# Antibody replacements against a Leptospiraceae anti-sigma factor antagonist

Target, the anti-sigma factor antagonist of a Leptospiraceae bacterium: MVEFEHINHPTHTIIALKGEVDLYGVGDLKKELMKYIEENKDSINSLAIDMSQLKYMDSSGIALMANLQKKVKAQGGKFYLLAVNEDIMNVLRLSALDSFFNIHESADALP

Starting antibody Fv, the first template: VH: EVQLVESGGGLVQPGGSLRLSCAASGFTISDYYMDWVRQAPGKGLEWVADVPTLRGGAIYNQRFKGRFTLSVDRSKNTLYLQMNSLRAEDTAVYYCARIARTTRGFDYWGQGTLVTVSS VL: DIQMTQSPSSLSASVGDRVTITCKASQDIFDDLAWYQQKPGKAPKLLIYSADSLQTGVPSRFSGSGSGTDFTLTISSLQPEDFATYYCQQYDDHPWTFGQGTKVEIK

Predicted complex (target, then binder):
């Protein structure tokens, strides 16, 4: 089961993921995140997904991250992944998406 | 070249059991969700089950409640479907299929194996 | 379970015709919809994913549209190899479910 929360930040919209993202839970997560982005489209200059509390993510979760990046960029914004661990980085490599995302260690490292 | 080859189908009496195999080549099965989908003669497609082949934890269509079991032998790059307590309505071609990593559709299917449940 | 209803169940068409097949979901599935082509004696083949995205290697005469509950597959100029049965499938929530199929036959 995956949960998320909005983290207040002066210049970036940060959403922290918690739990596990797999094929069985990604649909609900997608609906909630896409709804959030659409409802806030005029105020999102950048969106960062913080993965520091994420226990697991597979290719279904990586596909969702790619869709979020497309959505945010279509609205003129920038998209980031934060705190991607080695296991998730391996999933990115298997999906040929390891250079596709802007990855930083934390919100403090964002430009 | 990605290939999926099903085997193990055949004629079986009601109440019998069969184990279907799906041998994968051209990719590592543990990197994907793998599914079984069936098609009764002259009918449409019906999803049977899927499994994240690395972590396990298959999910089944509830209409097969307790009768079908997925398993994976990662060393043989092979998916299995154990079917027990077979009924005439289980007569179908059984396909294994791979869920695409980034697009989420079934991007590769095997040729299917026919299971006939008849007295 | 999410029910997928295709229309029509069958149609007859000539080479060169524009063919439209619809698929309706019993609840909002966002864009989590795929289209497949199946020829007799063969496994299904993925045509469209995410409602409107063309699978690699599929001819551009195939296109998909829709979101939410109403979806359409279009073949802009039917070719002889396009006579087949077409299925929609949702992957929004388990169990994955298919439409009943649409058979496209030669007129």
């Amino acid at each position: 089961m995956v949960e998320f929360e909005h983290i207040n930040h002066p210049t970036h919209t940060i959403i922290a993921l918690k739990g596990e993202v797999d094929l069985y839970g990604v649909g609900d997560l997608k609906k909630e995140l896409m709804k959030y982005i659409e409802e806030n489209k005029d105020s999102i200059n950048s969106l960062a997904i913080d993965m520091s509390q994420l226990k697991y993510m597979d290719s279904s979760g990586i596909a969702l991250m790619a869709n979020l990046q497309k959505k945010v960029k279509a609205q003129g914004g920038k998209f980031y992944l934060l705190a991607v661990n080695e296991d998730i980085m391996n999933v990115l490599r298997l999906s040929a998406l390891d250079s596709f995302f802007n990855i930083h260690e934390s919100a403090d490292a964002l430009p | 070249e990605v290939q999926l080859v099903e085997s193990g189908g055949g004629l079986v009496q009601p109440g019998g059991s069969l184990r279907l195999s799906c041998a994968a080549s051209g990719f590592t099965i543990s990197d994907y969700y793998m599914d079984w989908v069936r098609q009764a003669p002259g009918k449409g497609l019906e999803w049977v089950a899927d499994v994240p082949t690395l972590r396990g934890g298959a999910i089944y269509n509830q209409r097969f409640k307790g009768r079908f079991t997925l398993s994976v032998d990662r060393s043989k790059n092979t998916l299995y479907l154990q079917m027990n307590s077979l009924r005439a309505e289980d007569t179908a071609v059984y396909y294994c299929a791979r869920i695409a990593r980034t697009t989420r559709g079934f991007d590769y299917w095997g040729q299917g194996t026919l299971v006939t449940v008849s007295s | 379970d999410i029910q997928m209803t295709q229309s029509p169940s069958s149609l007859s068409a000539s080479v060169g015709d524009r063919v439209t097949i619809t698929c309706k979901a019993s609840q909002d599935i966002f864009d989590d919809l795929a289209w497949y082509q199946q020829k007799p004696g063969k496994a299904p083949k993925l045509l469209i994913y995410s409602a409107d995205s063309l699978q690699t290697g599929v001819p551009s005469r195939f296109s998909g549209s829709g979101s939410g509950t109403d979806f359409t597959l279009t073949i802009s100029s039917l070719q002889p190899e396009d006579f087949a049965t077409y299925y929609c499938q949702q992957y929004d929530d388990h169990p994955w479910t298919f439409g009943q199929g649409t058979k496209v036959e030669i007129k």

All structures and binding changes here are computed predictions, not measurements. Numbering is sequential along each chain; HC and LC mark the antibody's heavy and light chains, and unmarked residues are the target's.

## 1. LC His94→Tyr

Q: LC His94, in CDR-L3, rests against Tyr24 in a target loop. What does LC His94→Tyr do to predicted binding?

A: It impairs it. The candidate has no reliable pose, so any reason is tentative, but a longer ring with a polar tip may fit poorly here.

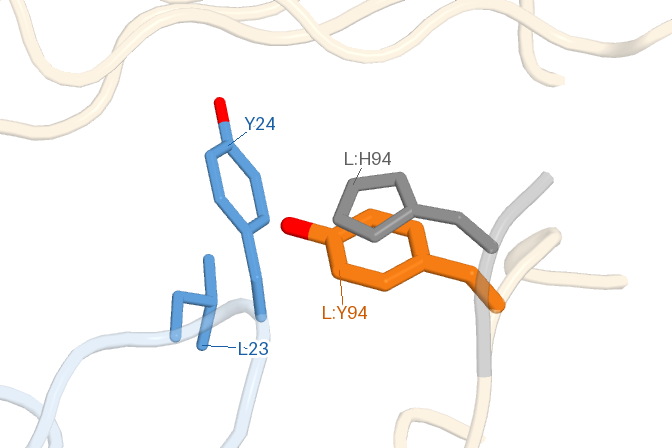
LC His94→Tyr beside Leu23 and Tyr24, with the old side chain gray, the new one orange and target residues blue. Only one of the repeated predictions is pictured each time, with dashes for its possible hydrogen bonds; the text counts only contacts that most of the models share.

## 2. HC Tyr33→Phe + HC Arg104→Leu

Q: HC Tyr33, in CDR-H1, packs against Leu23, Tyr24 and Asp58, hydrogen-bonding to Asp58 and the Leu23 backbone. HC Arg104, in CDR-H3, grazes Leu23. Would these replacements tighten or loosen the modelled grip?

A: Loosen it greatly, leaving no dependable pose. Phenylalanine lacks tyrosine's hydrogen-bonding hydroxyl, a plausible cause, though this pair cannot separate the two effects.

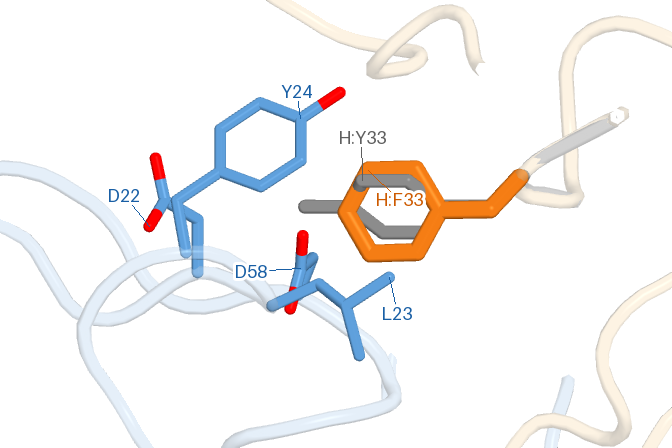
HC Tyr33→Phe, laid onto the earlier pose, with Asp22, Leu23, Tyr24 and Asp58.

## 3. HC Thr102→Gly + HC Arg104→Ile

Q: In CDR-H3, HC Thr102 brushes Ala63, Ser95 and Leu97, while HC Arg104 just reaches Leu23. Is predicted binding diminished in this candidate?

A: No, it is about the same. The isoleucine nestles against Leu23 and Ala63, and the glycine makes only glancing contacts. New hydrogen bonds elsewhere, to Tyr24 and Asn67, bring no net gain, and the template stays.

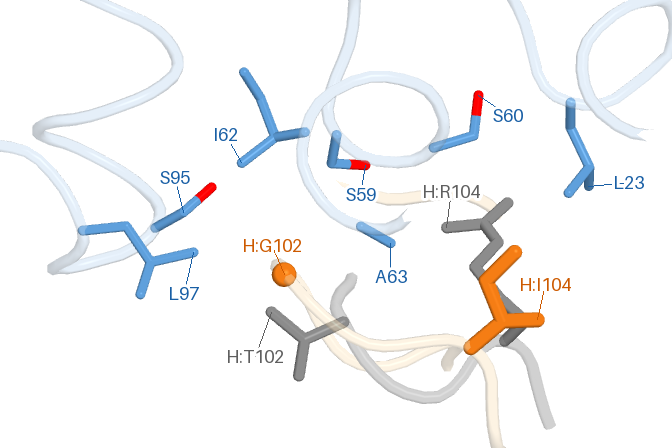
HC Thr102→Gly + HC Arg104→Ile near Leu23, Ala63, Ser95 and Leu97.

## 4. HC Tyr33→Gln + LC Asp31→Asn + LC Asp92→Leu

Q: HC Tyr33 bonds to Leu23 and Asp58. LC Asp31 (CDR-L1) and LC Asp92 (CDR-L3) form salt bridges with the helix residues Lys30 and Lys31, respectively. Are these replacements expected to increase affinity?

A: No, little change is expected. The glutamine keeps only Leu23 packing, both salt bridges go, and HC Asp50 releases Tyr24. Perhaps compensating, the leucine lies against Gly27, Lys30 and Lys31, while CDR-H3 gains contacts with Ser59, Ala63 and Leu97.

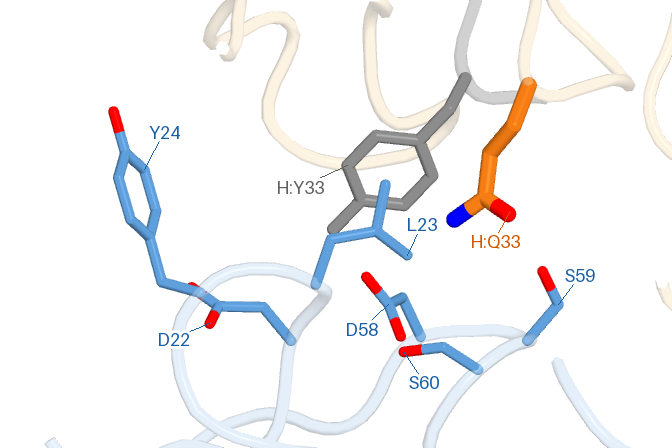
HC Tyr33→Gln with Leu23, Tyr24 and Asp58.

## 5. HC Arg104→Tyr

Q: HC Arg104 has only its faint contact with Leu23. After this replacement, does predicted binding go down?

A: No, it stays level. The tyrosine packs against Leu23, Val26, Ser60 and Ala63 and hydrogen-bonds to the backbone of Ser60 and Leu64. These contacts do not explain the lack of gain.

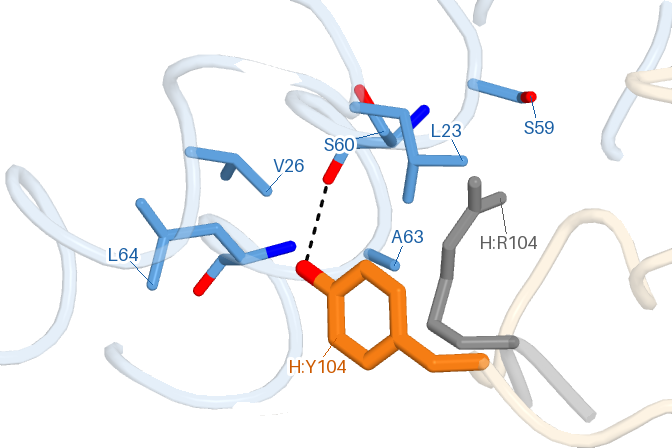
HC Arg104→Tyr among Leu23, Val26, Ser60, Ala63 and Leu64.

## 6. HC Tyr33→Arg + HC Asp50→Asn + HC Arg104→Lys

Q: HC Tyr33 holds Leu23, Tyr24 and Asp58; HC Asp50, in CDR-H2, packs and hydrogen-bonds with Tyr24; HC Arg104 skims Leu23. What do these replacements do to modelled binding?

A: They impair it severely, and no trustworthy pose emerges. Two alter residues that grip the Leu23–Tyr24 loop, which may be why.

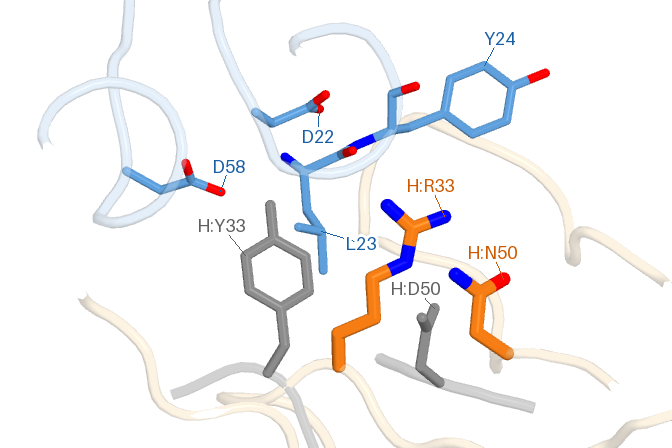
HC Tyr33→Arg + HC Asp50→Asn with Asp22, Leu23, Tyr24 and Asp58.

## 7. HC Tyr33→Phe + LC Asp28→Tyr

Q: HC Tyr33 bonds to Leu23 and Asp58, while LC Asp28, in CDR-L1, lightly touches Lys31. Would this pair tighten or loosen the predicted grip?

A: Loosen it sharply, with the pose uncertain. Suspicion falls on the phenylalanine, which candidate 2 shares.

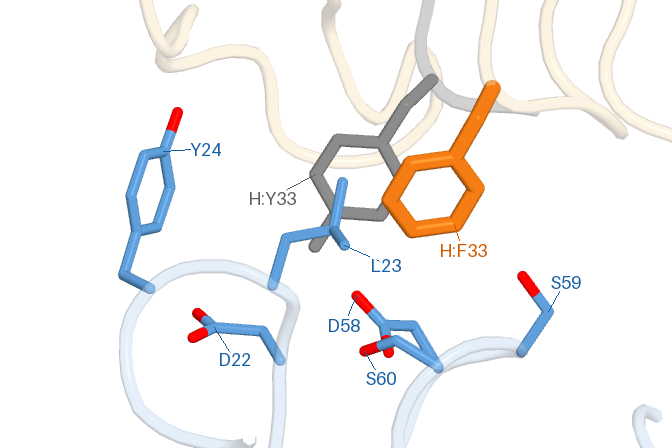
HC Tyr33→Phe near Leu23, Tyr24, Asp58 and Ser59.

## 8. HC Tyr33→Arg

Q: The ring of HC Tyr33 sits against Leu23, Tyr24 and Asp58. Is computed binding diminished with arginine as the sole replacement?

A: Yes, greatly, and no convincing pose remains. Arginine could in principle pair with Asp58, but its long, charged side chain probably suits this partly hydrophobic spot poorly.

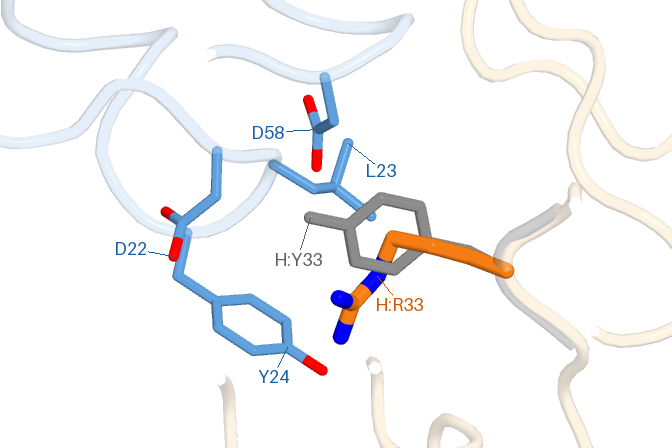
HC Tyr33→Arg, laid onto the earlier pose, with Leu23, Tyr24 and Asp58.

## 9. LC Asp28→Tyr

Q: LC Asp28 only grazes Lys31. Is tyrosine here expected to increase affinity?

A: No, essentially no change is expected. The tyrosine makes no lasting target contact, suggesting a peripheral position and pointing to HC Tyr33→Phe as the problem in candidate 7.

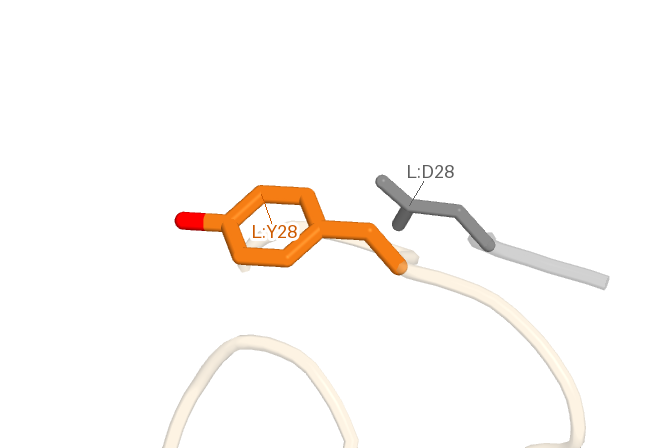
LC Asp28→Tyr, with no target residue close enough to draw.

## 10. HC Arg101→Gln + HC Thr102→Gly

Q: In CDR-H3, HC Arg101 packs against Ser59 and Leu94 and hydrogen-bonds to Ser95; HC Thr102 brushes Ala63, Ser95 and Leu97. Does predicted binding go down after these replacements?

A: No, it goes up, and this candidate becomes the template. The glutamine keeps Leu94 and hydrogen-bonds to Ser59, as does the glycine backbone. LC His94 also gains Leu23. Smaller residues may let CDR-H3 settle against the Ser59 helix, though the glycine brought no gain in candidate 3's pairing.

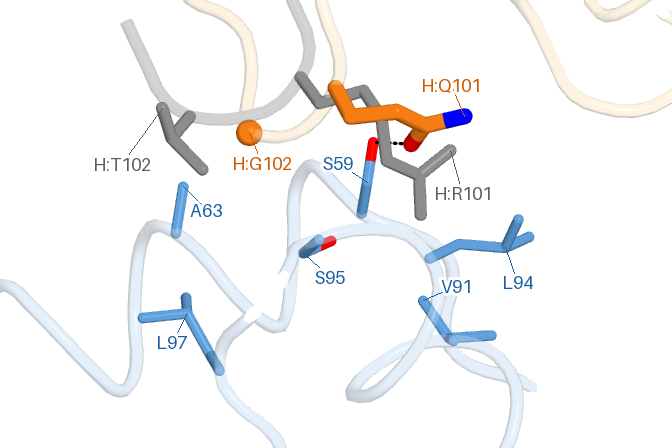
HC Arg101→Gln + HC Thr102→Gly near Ser59, Leu94, Ser95 and Leu97.

## 11. HC Gly57→Phe + HC Gly102→Lys

Q: HC Gly57, in CDR-H2, just touches Tyr24, and HC Gly102 bonds to Ser59 through its backbone. What do these replacements do to predicted binding?

A: They impair it heavily, leaving the pose unresolved. Glycine permits close approach and unusual backbone angles, so either bulky newcomer could crowd the interface or distort its loop.

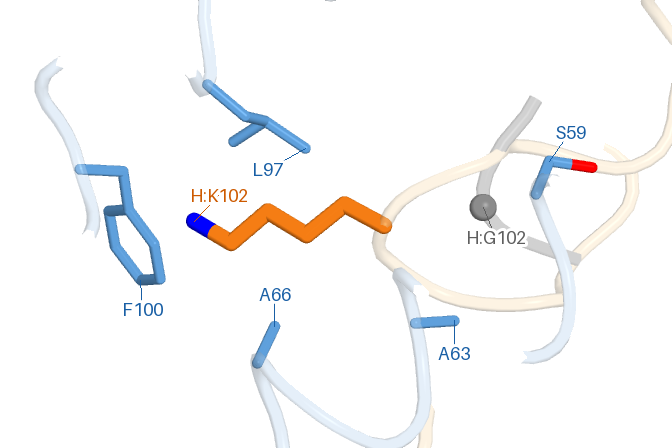
HC Gly102→Lys near Ser59, Ala63, Ala66, Leu97 and Phe100.

## 12. HC Tyr33→Phe

Q: HC Tyr33 still packs against Tyr24 and bonds to Leu23 and Asp58. Would removing just its hydroxyl tighten or loosen the modelled grip?

A: Loosen it drastically, with no credible pose. A purely nonpolar ring probably leaves Asp58 and the Leu23 backbone covered but unpartnered. Candidate 4 managed without these bonds, but with a smaller, polar residue and other replacements.

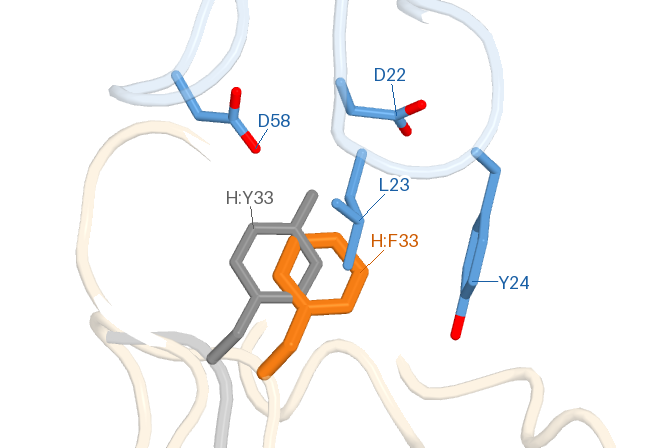
HC Tyr33→Phe with Asp22, Leu23, Tyr24 and Asp58.

## 13. LC His94→Leu

Q: In this template, LC His94 contacts both Leu23 and Tyr24. Is predicted binding diminished with leucine?

A: No, it is roughly unchanged. The leucine keeps Tyr24 and loses Leu23, so a nonpolar side chain seems acceptable here. The template stays.

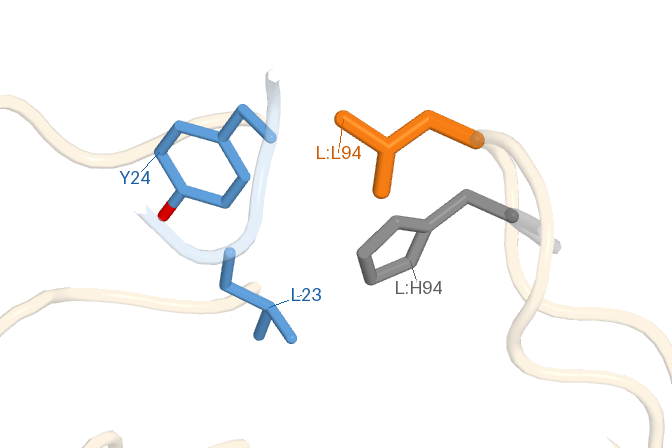
LC His94→Leu beside Leu23 and Tyr24.

## 14. HC Tyr33→His + HC Arg55→Tyr + LC Phe30→Leu

Q: HC Tyr33 grips Leu23, Tyr24 and Asp58. HC Arg55 (CDR-H2) forms a salt bridge with Glu20 and leans on Tyr56, and LC Phe30 (CDR-L1) covers Lys30, Lys31 and Met34. Are these replacements expected to increase affinity?

A: No, a large decrease is expected, with no reliable pose. Histidine may fall short of the tyrosine's partners, but the lost charge or smaller hydrophobic side chain could also be responsible.

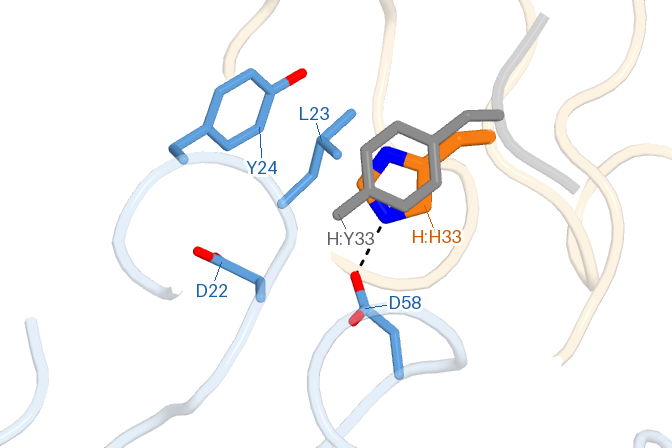
HC Tyr33→His with Leu23, Tyr24 and Asp58.

## 15. HC Gln101→Arg + HC Gly102→Thr + LC His94→Arg

Q: HC Gln101 and HC Gly102 both bond to Ser59, the glutamine also touches Leu94, and LC His94 meets Leu23 and Tyr24. Does computed binding go down in this candidate?

A: Yes, a long way. The restored CDR-H3 residues touch Ser59, Leu94, Ser95 and Leu97 but lose both Ser59 hydrogen bonds. LC Arg94 packs against Tyr24 and bonds to its backbone, yet loses Leu23. Undoing candidate 10 likely explains part of the drop, and a charge beside this hydrophobic patch may add to it.

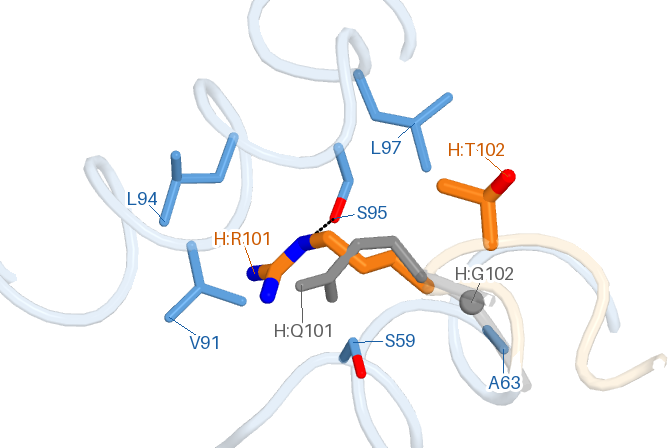
HC Gln101→Arg + HC Gly102→Thr near Ser59, Leu94, Ser95 and Leu97.

## 16. HC Pro52→Asn

Q: HC Pro52, in CDR-H2, lies against Tyr24. What does asparagine here do to predicted binding?

A: It enhances it, making this candidate the template. The asparagine keeps the packing and adds a backbone hydrogen bond with Tyr24. Proline has no backbone NH and restricts loop shape, so replacing it plausibly makes that bond possible.

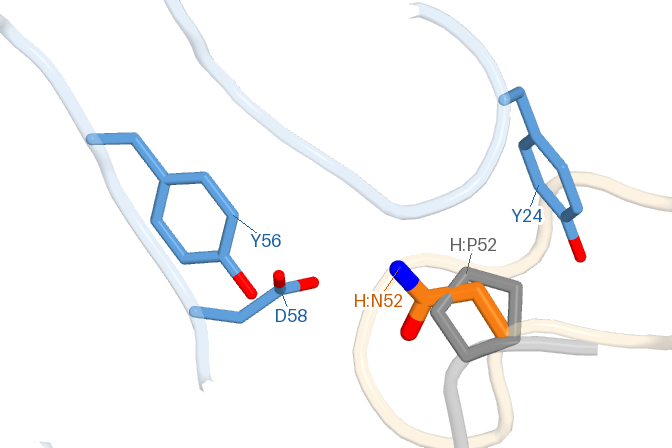
HC Pro52→Asn with Tyr24, Tyr56 and Asp58.

## 17. HC Leu54→Glu + HC Ala58→Ser + LC His94→Phe

Q: In CDR-H2, HC Leu54 has no stable target contact and HC Ala58 grazes Tyr24; LC His94 packs against Leu23 and Tyr24. Would these replacements tighten or loosen the modelled grip?

A: Tighten it, and all three are kept. The glutamate packs and hydrogen-bonds with Tyr56, the serine still only skims Tyr24, and the phenylalanine contacts both Leu23 and Tyr24. The new Tyr56 bond and a more hydrophobic ring may both help, but neither is tested alone.

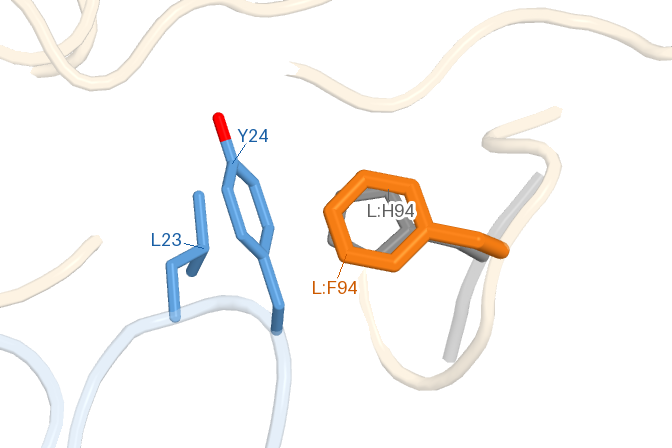
LC His94→Phe beside Leu23 and Tyr24.

## What this target wants from a binder

Candidate 17 is the best overall, with a confidently modelled interface and far better predicted binding than the start. It carries HC Pro52→Asn + HC Leu54→Glu + HC Ala58→Ser + HC Arg101→Gln + HC Thr102→Gly + LC His94→Phe.

Final sequence: VH: EVQLVESGGGLVQPGGSLRLSCAASGFTISDYYMDWVRQAPGKGLEWVADVNTERGGSIYNQRFKGRFTLSVDRSKNTLYLQMNSLRAEDTAVYYCARIAQGTRGFDYWGQGTLVTVSS VL: DIQMTQSPSSLSASVGDRVTITCKASQDIFDDLAWYQQKPGKAPKLLIYSADSLQTGVPSRFSGSGSGTDFTLTISSLQPEDFATYYCQQYDDFPWTFGQGTKVEIK

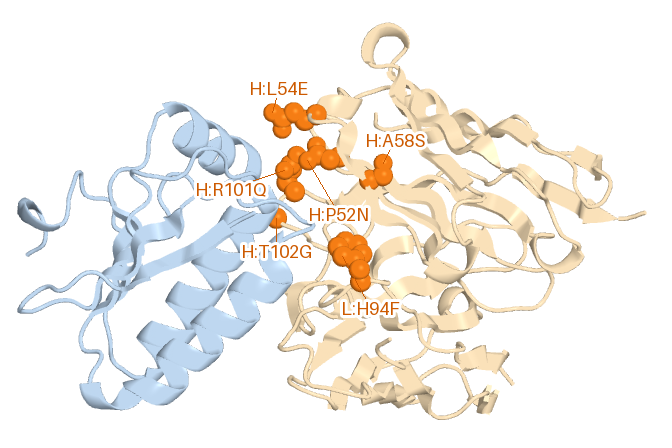
The final complex, with the target pale blue, the binder pale orange and side chains that differ from the start as orange spheres.

Above all, the predictions favor enclosing the Leu23–Tyr24 loop. HC Tyr33 supplies a ring and a hydroxyl that also reaches Asp58. HC Asp50, HC Asn52 and HC Gly57 hydrogen-bond with Tyr24, while HC Ile59, LC Phe94 and LC Trp96 provide hydrophobic cover.

Around that core, they favor neutral HC Gln101 and tiny HC Gly102 against Ser59, HC Glu54 on Tyr56, and positive HC Arg55 opposite Glu20. LC Phe30 covers Met34, and in the final model acidic LC Asp31, LC Asp32 and LC Asp93 pair with Lys70, Lys30 and Lys31, respectively.

They argue against phenylalanine or arginine at HC 33 and tyrosine at LC 94. Arginine at LC 94 and bulk at HC 57 or HC 102 are also suspect, though seen only in combinations. Extra contacts at HC 104 and a ring at LC 28 bring no predicted gain.